# Substitutions in a minibinder against an N-acetyltransferase

The target is an N-acetyltransferase from Cellulomonas fimi.

Target sequence: MTPADAGAVLAIYADGVATGIATLETEVPTWSAWDAGHLPDHRLVAVDDDGAASPDGPLLGWVAVSATSARAVYAGVVEVSVYVAASARGRGVGGALLDAVVESSERAGIWTLQSGVLAENSASLALHARHGFRRVGVRERIGARHGVWRDVVLLERRSARV

Starting binder sequence: QDFRIRFPISELPNENGVELTIALAESSQKEVKDDDGRPVIEYDGIVTVKDKDGKERTERRPVYRVRDEDGYYYWEF

Predicted complex (target, then binder):
Amino acid sequence: MTPADAGAVLAIYADGVATGIATLETEVPTWSAWDAGHLPDHRLVAVDDDGAASPDGPLLGWVAVSATSARAVYAGVVEVSVYVAASARGRGVGGALLDAVVESSERAGIWTLQSGVLAENSASLALHARHGFRRVGVRERIGARHGVWRDVVLLERRSARV
Amino acid sequence: QDFRIRFPISELPNENGVELTIALAESSQKEVKDDDGRPVIEYDGIVTVKDKDGKERTERRPVYRVRDEDGYYYWEF
């Protein structure tokens, strides 16, 4: 991911917000806020292959991580976010992004990925389960969206190599 | 139409100011054997090198995901 991707990253995030099941957030952040909220590393994008052998095709999805705690003993535990453009769904993009961020994070000594998925988001729950995330539990009514309490499923992947 | 995962390679030897990026076609992945008969994963890749002067060169070539003795992956091309 580079600064040139910012517009497409936020546009894909906006599609996620519009679904009402991808995030509790109701608004798209500024790039500055998004950038500050995620680690500078382990930011990956999926790009469409236009047949020109170019690395700069349209963005289909992104993955990024954020710290879960300021405590040094949890430095190797991060939260993962994966977003796929509506037009790119069903092509294996989300799975490829998860596999890539697992590899990137493990090389940096990160030992645990966490994900919070809204309980209604069955596609995301299935995607994470296929990629080695276990269901830790349900965070009942942990947040509200448009005045409605929502449950978040806590998922976790413990690296076998770190 | 296929897609690629694009990411920087920070783990390769980095000459002063040199940046490496690879873009891998996920559907192209296949298991192959290296010269020693060890299994590795081959991808259809695009490698971009940005030198210290900001000049970019892009080459389409095979990229290999290789597992070390500790089970970590690194990239070869």

Every structure and binding outcome described here comes from computation, and none has been measured.

## Strands at either end of the binder

Q: The binder's Arg4, in its first strand, pairs backbone to backbone with target Val47 and forms a salt bridge with target Asp49. Does histidine in place of Arg4 disrupt association with the target?

A: Yes, predicted association is weaker than for the parent, meaning the best design so far (here the starting one). The variant has no reliably modelled position on the target. Histidine is shorter and mostly neutral, so it probably cannot keep the salt bridge. Only improvements are carried forward, and the parent stays.

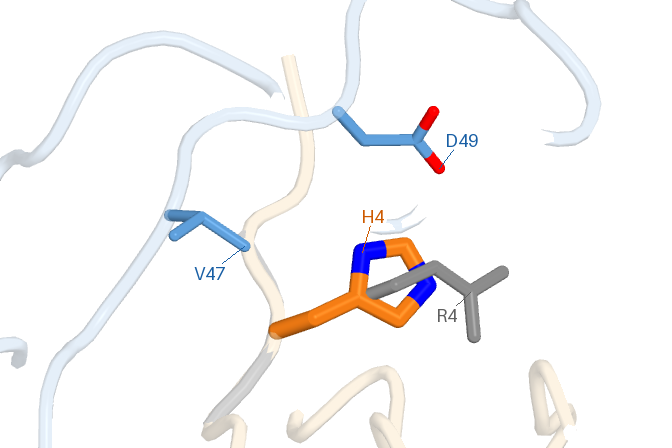
Histidine (orange) in place of binder Arg4 (gray), with target Val47 and Asp49 (blue). Each close-up shows one of several predicted models, with close polar atoms joined by dashes; the description keeps to bonds found in a majority of the models.

Q: The binder's Glu76, in its last strand, has no lasting contact with the target. Does isoleucine in place of Glu76 undermine what the parent does well?

A: Yes, it badly undermines predicted binding, and the arrangement of the complex becomes uncertain. The contacts do not explain this, though an effect on the binder's own fold is possible.

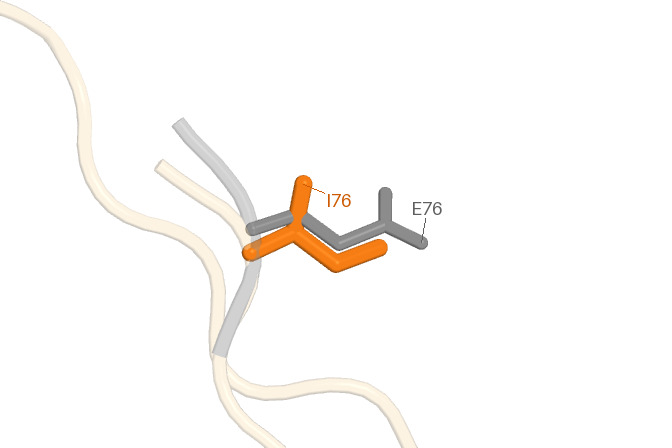
Isoleucine in place of Glu76, overlaid on the parent's pose, with no target residue near enough to draw.

Q: The binder's Gly71, also in the last strand, hydrogen-bonds through its backbone to target Arg161. How does predicted affinity change with arginine in place of Gly71?

A: Predicted affinity falls steeply, and no dependable binding mode emerges. Arginine may be too bulky here, or its positive charge may be repelled by target Arg161.

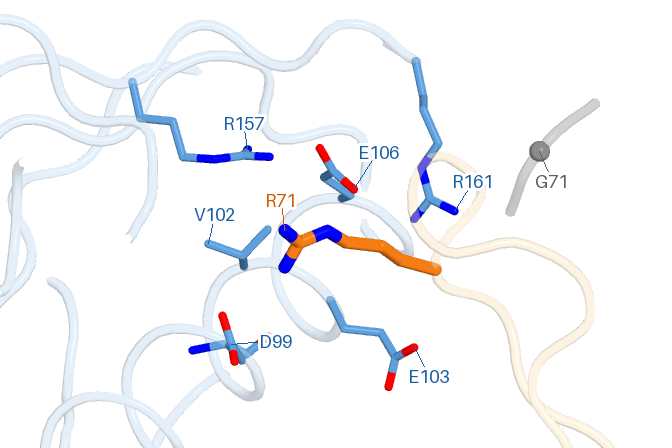
Arginine in place of Gly71, overlaid on the parent's pose, near target Glu103, Glu106, Arg157 and Arg161.

Q: Does glutamate in place of Arg4, the binder's salt-bridge partner for target Asp49, disrupt association?

A: Yes, modelled association is severely disrupted, and the binder cannot be placed with confidence. Reversing the charge probably turns attraction to the aspartate into repulsion.

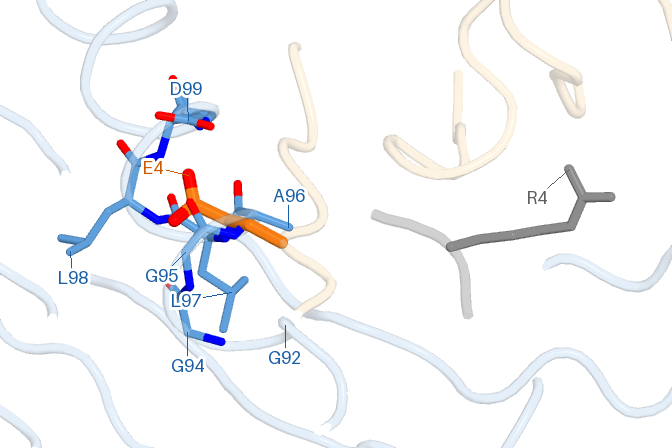
Glutamate in place of Arg4, overlaid on the parent's pose, with target residues including Gly92, Ala96 and Asp99.

Q: The binder's Asp2 makes backbone hydrogen bonds to target Asp49 and Arg91, its Phe3 rests against target Leu60, Gly92, Val93 and Ala96, and its Arg4 engages target Val47 and Asp49. Do asparagine in place of Asp2, methionine in place of Phe3 and phenylalanine in place of Arg4 undermine the parent?

A: Yes, the trio is predicted to bind far worse, with no trustworthy contacts to inspect. Asparagine should ease the repulsion between binder Asp2 and target Asp49, but any benefit is hidden, and this trial cannot apportion the loss.

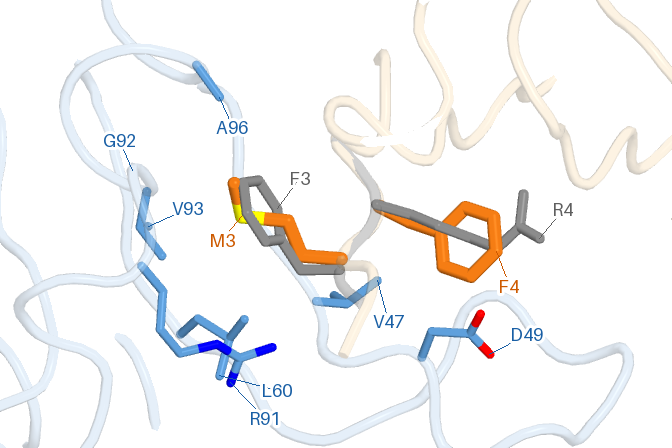
Methionine in place of Phe3 and phenylalanine in place of Arg4, near target Val47, Asp49, Leu60 and Val93.

Q: What happens to predicted affinity with lysine in place of Arg4, the binder residue that reaches target Asp49?

A: It falls sharply, and the binder's placement is left in doubt. Lysine keeps the positive charge, so charge alone seems insufficient. Arginine's longer reach and flat, hydrogen-bonding guanidinium group may both matter.

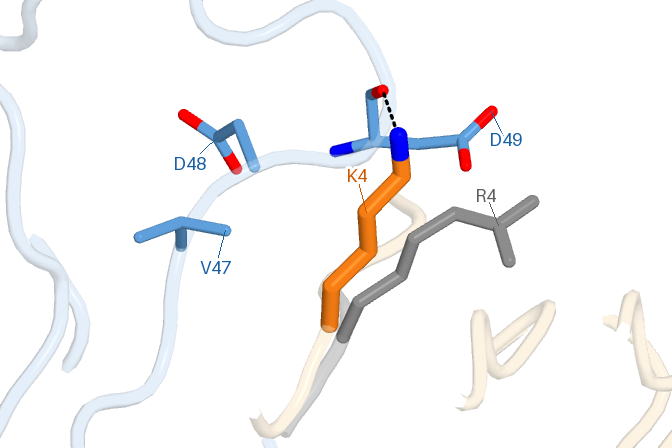
Lysine in place of Arg4, with target Val47, Asp48 and Asp49.

## Across the binding face

Q: The binder's Phe3 sits in the hydrophobic patch around target Val93, its loop residue Glu11 forms a salt bridge with target Arg107, and its Ile46 lies against the target's Ala53, Ser54 and Pro55. Do isoleucine in place of Phe3, valine in place of Glu11 and leucine in place of Ile46 disrupt association?

A: Yes, predicted association is greatly weakened, and no clear docking remains. The substitutions reshape hydrophobic side chains and remove a charge at once, so any of them could contribute.

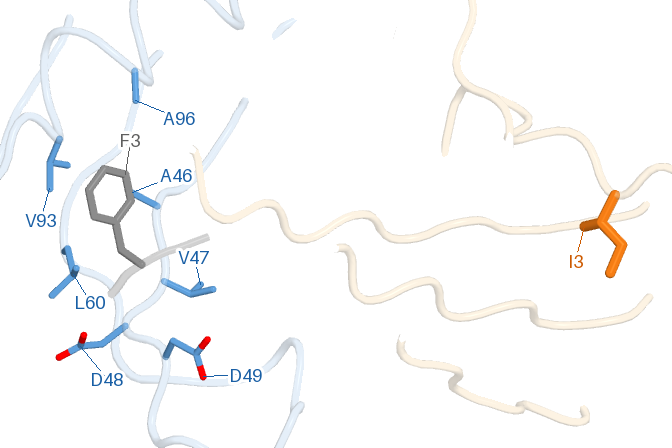
Isoleucine in place of Phe3, overlaid on the parent's pose, near target Leu60, Val93 and Ala96.

Q: The binder's Arg6 forms salt bridges with target Asp5 and Asp56 and hydrogen-bonds to the backbones of target Val45 and Pro55. Its Ile46 also meets that proline, while its Tyr72 lies against target Glu106, Arg161 and Val162. Do histidine in place of Arg6, leucine in place of Ile46 and arginine in place of Tyr72 undermine the parent?

A: Yes, computed binding is poorer, and the new contacts are too uncertain to read. Histidine probably gives up the salt bridges, and the new arginine may repel target Arg161, but neither effect is tested alone.

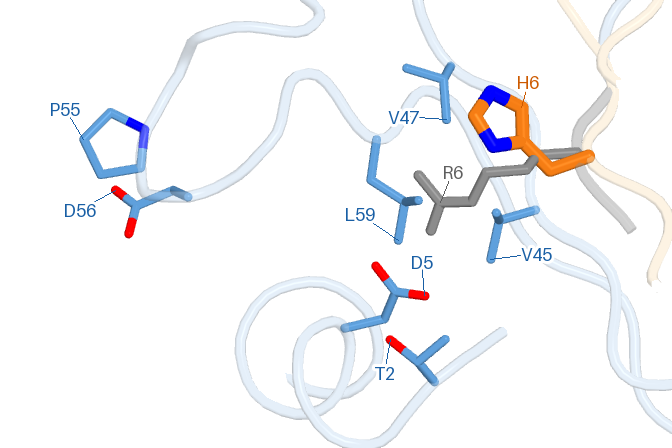
Histidine in place of Arg6, near target Asp5, Val45, Pro55 and Asp56.

Q: The binder's Arg65, in its fifth strand, leans on Glu103 of a target helix and forms a salt bridge with it. How does predicted affinity respond to isoleucine in place of Arg65?

A: Predicted affinity falls, and the model settles on no convincing complex. A short, nonpolar side chain cannot pair with glutamate, which is the likely cost.

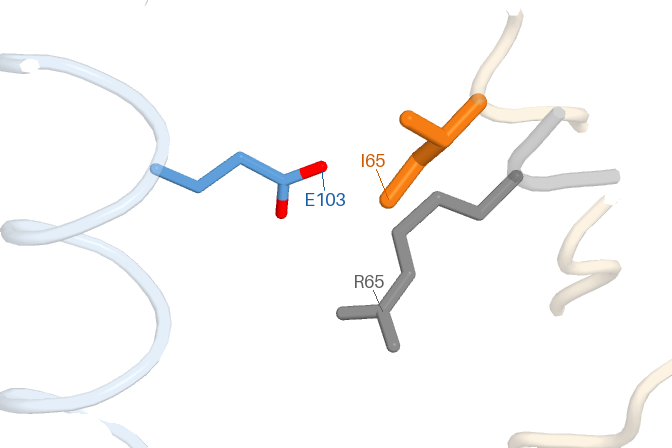
Isoleucine in place of Arg65, with target Glu103.

Q: Salt bridges link binder Arg4 to target Asp49, binder Arg6 to target Asp5 and Asp56, and binder Glu11 to target Arg107. Do tyrosine in place of Arg4, methionine in place of Arg6 and alanine in place of Glu11 disrupt association?

A: Yes, association is predicted to suffer heavily, and the binding geometry is unresolved. Removing so much charge pairing together is a plausible cause, though the share of each substitution is unknown.

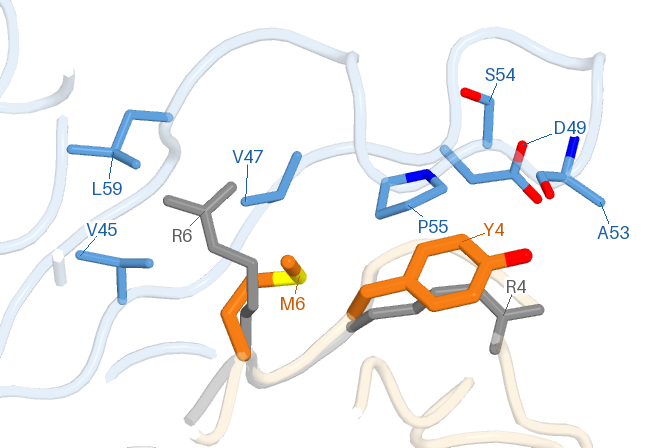
Tyrosine in place of Arg4 and methionine in place of Arg6, near target Val45, Val47, Asp49 and Pro55.

Q: The ring of binder Phe3 touches target Leu60, Gly92, Val93 and Ala96. Does isoleucine in place of Phe3, on its own, undermine the parent?

A: Yes, expected binding is far weaker, with no reliable placement. Isoleucine is hydrophobic too, but its smaller, branched shape probably cannot cover the patch as a flat ring does. This substitution could by itself account for the earlier loss in the trial that included it.

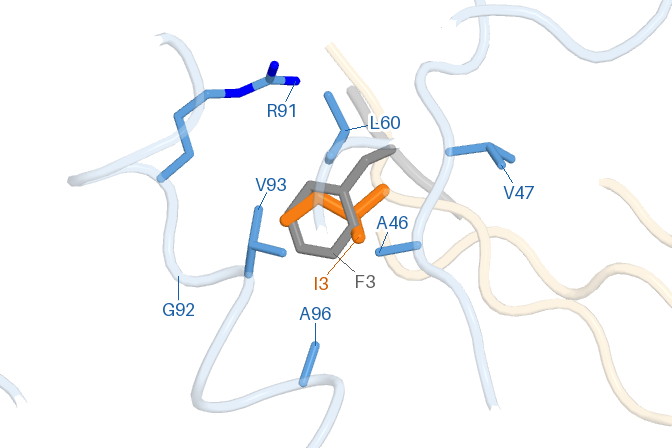
Isoleucine in place of Phe3, near target Leu60, Gly92, Val93 and Ala96.

## Around the target's Leu44, Glu103 and Arg107

Q: The binder's Phe7, further along the first strand, rests on target Leu44. What change in predicted affinity follows from glutamine in place of Phe7?

A: Predicted affinity rises greatly, and this variant becomes the parent. Gln7 only grazes the leucine. Binder Glu11 also loses its salt bridge to target Arg107, and binder Tyr72 its packing against target Arg161 and Val162. These losses do not explain the gain. Perhaps a slimmer, flexible side chain lets the strand settle more easily against the target.

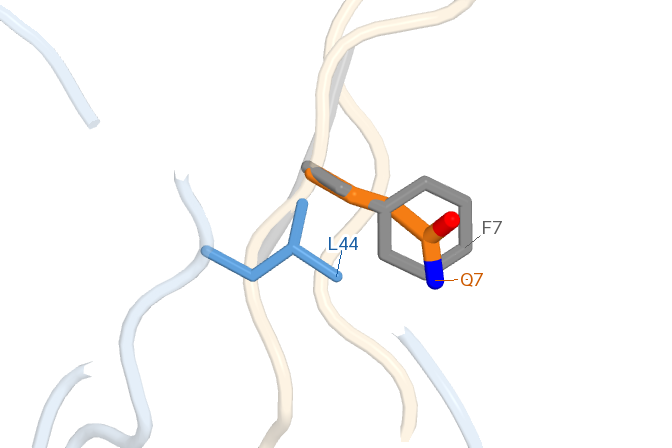
Glutamine in place of Phe7, with target Leu44.

Q: In the new parent, binder Arg65 still pairs with target Glu103. Does lysine in place of Arg65 disrupt association?

A: No, predicted association is essentially unaffected, and the parent is retained. Lysine keeps both the packing and the salt bridge, although binder Gly71 loses its hydrogen bond to target Arg161. Unlike position 4, this site appears to accept either long, positive side chain.

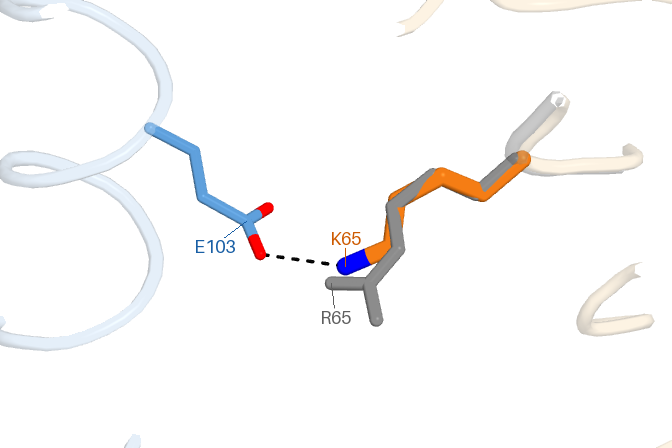
Lysine in place of Arg65, with target Glu103.

Q: The binder's Tyr74, in the last strand, only brushes target Arg107. Does leucine in place of Tyr74 undermine the parent?

A: Yes, it severely undermines modelled binding, and the binder's position becomes uncertain. So faint a contact hardly explains the loss. Leucine may instead alter how this strand sits within the binder.

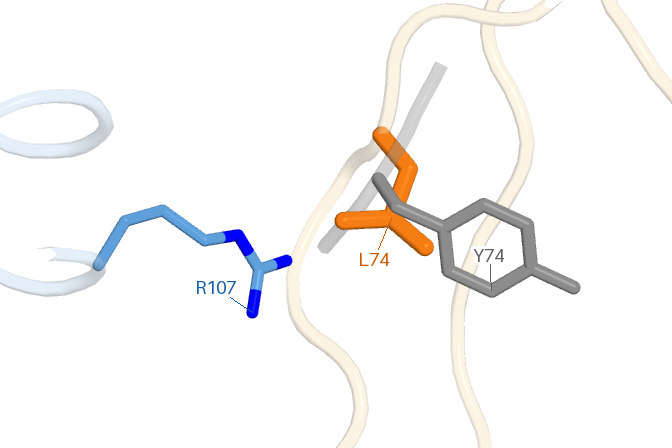
Leucine in place of Tyr74, with target Arg107.

## Beside the target's Asp49 and Ala96

Q: Binder Arg4 pairs with the backbone of target Val47, and it both lies against target Asp49 and forms a salt bridge with it. How does predicted affinity change with tyrosine in place of Arg4 alone?

A: Predicted affinity drops a long way. Tyrosine preserves the backbone hydrogen bond and presses against both target residues, but the salt bridge is gone. Packing apparently cannot stand in for arginine's charged interaction.

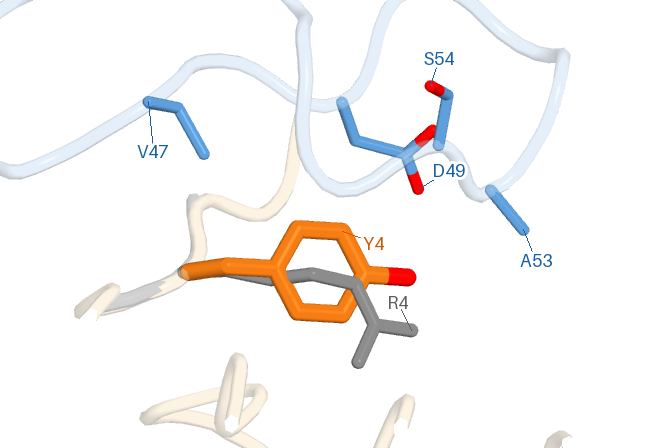
Tyrosine in place of Arg4, with target Val47, Asp49, Ala53 and Ser54.

Q: Binder Phe3 still covers target Leu60, Gly92, Val93 and Ala96. Does leucine in place of Phe3 disrupt association?

A: Yes, computed association is strongly disrupted, leaving no well-defined complex. Together with the isoleucine result, this suggests that the patch needs more than hydrophobicity. Glycine and alanine leave a shallow surface on a helix, which may suit a broad aromatic ring.

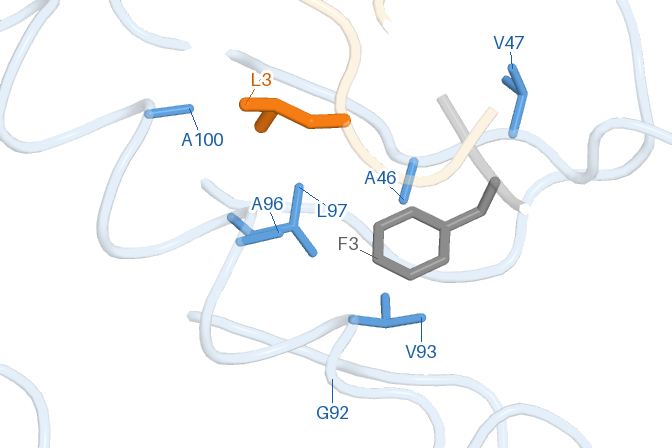
Leucine in place of Phe3, overlaid on the parent's pose, near target Gly92, Val93 and Ala96.

Q: The binder's Glu26, in a loop, touches target Ala96. Does glutamine in place of Glu26 undermine what the parent does well?

A: No, it builds on it: predicted binding improves, and Gln26 joins Gln7 in the parent. Glutamine keeps the alanine contact, and elsewhere binder Tyr72 regains its packing against target Arg161. A neutral amide is probably easier than a charged carboxylate to shield from water beside a nonpolar residue.

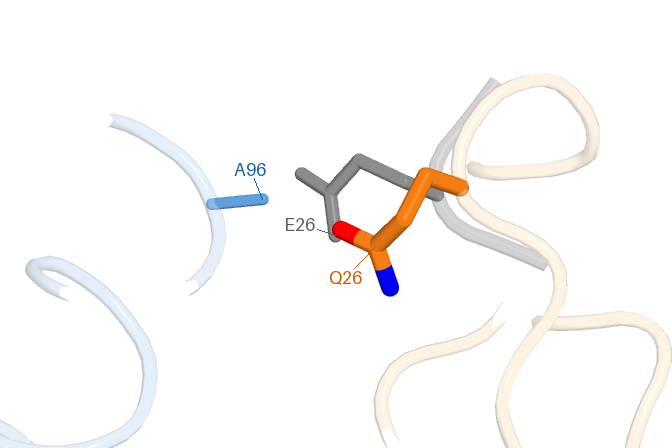
Glutamine in place of Glu26, with target Ala96.

## Facing the target's C-terminal tail

Q: In this parent, the backbone of binder Gly71 hydrogen-bonds to target Arg161. What does serine in place of Gly71 do to predicted affinity?

A: Predicted affinity falls steeply. Ser71 makes no persistent target contact, and binder Tyr72 loses its packing against target Glu106 and its hydrogen bond to the backbone of target Arg161. Far away, binder Gln1 gains packing against target Arg91. Since both serine and arginine fare badly here, the position may need glycine's small size or backbone freedom.

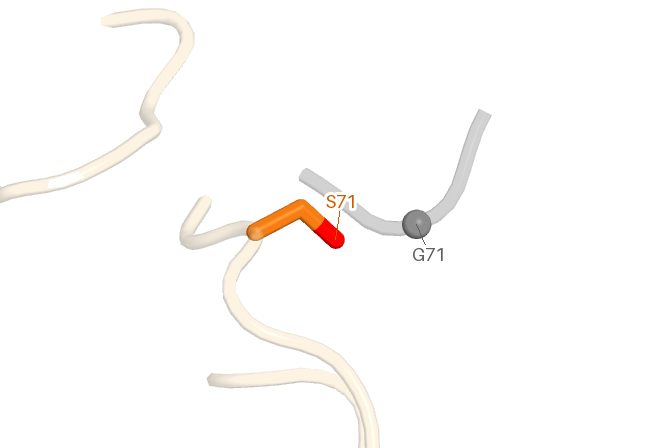
Serine in place of Gly71, with the parent overlaid on the new pose and no target residue near enough to draw.

Q: Binder Arg65 pairs with target Glu103. Binder Tyr72 lies against target Glu106, Arg161 and Val162 and hydrogen-bonds to that arginine's backbone, while binder Tyr74 now has no stable contact. Do lysine in place of Arg65, phenylalanine in place of Tyr72 and arginine in place of Tyr74 disrupt association?

A: No, association is predicted to be promoted, and all three are carried forward. Lys65 keeps the salt bridge, Phe72 keeps the packing without the hydrogen bond, and Arg74 just skims target Arg107. Lysine alone made little difference in an earlier parent, which hints at the other substitutions or the combination. The contacts offer no clear reason for the gain.

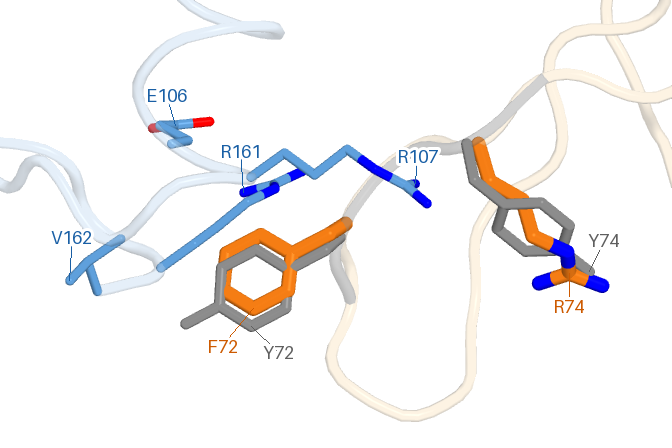
Phenylalanine in place of Tyr72 and arginine in place of Tyr74, with target Glu106, Arg107, Arg161 and Val162.

## The whole interface

The best design carries Gln7, Gln26, Lys65, Phe72 and Arg74. It is predicted to bind far better than the starting design, and its interface is modelled with confidence.

Final binder sequence: QDFRIRQPISELPNENGVELTIALAQSSQKEVKDDDGRPVIEYDGIVTVKDKDGKERTERRPVYKVRDEDGFYRWEF

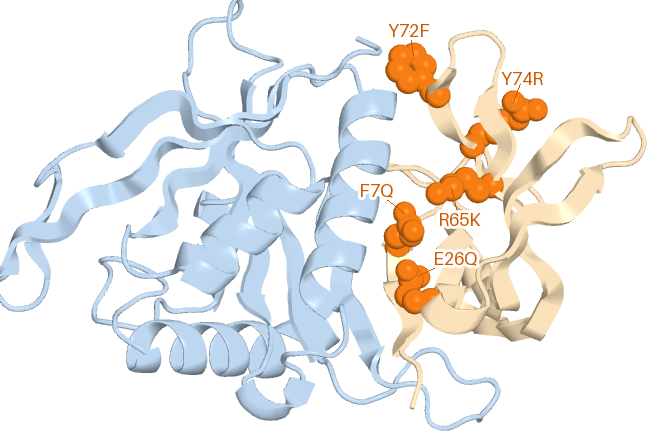
The final complex, with the target in pale blue, the binder in pale orange and the side chains that differ from the start as orange spheres.

The predictions favor a first strand that pairs with the target's backbone at Val45 and Val47 and alternates hydrophobic and positive side chains. Binder position 3 favors phenylalanine over leucine or isoleucine, and position 4 favors arginine, facing target Asp49, over every replacement tried. Binder Ile5 meets target Ala46, Ala96 and Leu97, binder Arg6 reaches target Asp5 and Asp56, and binder Ile46 covers the loop around target Pro55, though none of these is tested alone.

Nearby, the models prefer neutral glutamine to phenylalanine at binder position 7 and to glutamate at 26. Toward the other end of the binder, they favor lysine or arginine at 65 opposite target Glu103, and glycine at 71. An aromatic ring at 72 lies against the target's tail, and its hydroxyl appears dispensable.

The predictions argue against removing the positive charges that face the target's acidic residues, trading the ring at binder position 3 for an aliphatic chain, or adding a side chain at 71. They also disfavor leucine at 74 and isoleucine at 76, so a position with little target contact should not be assumed free to change.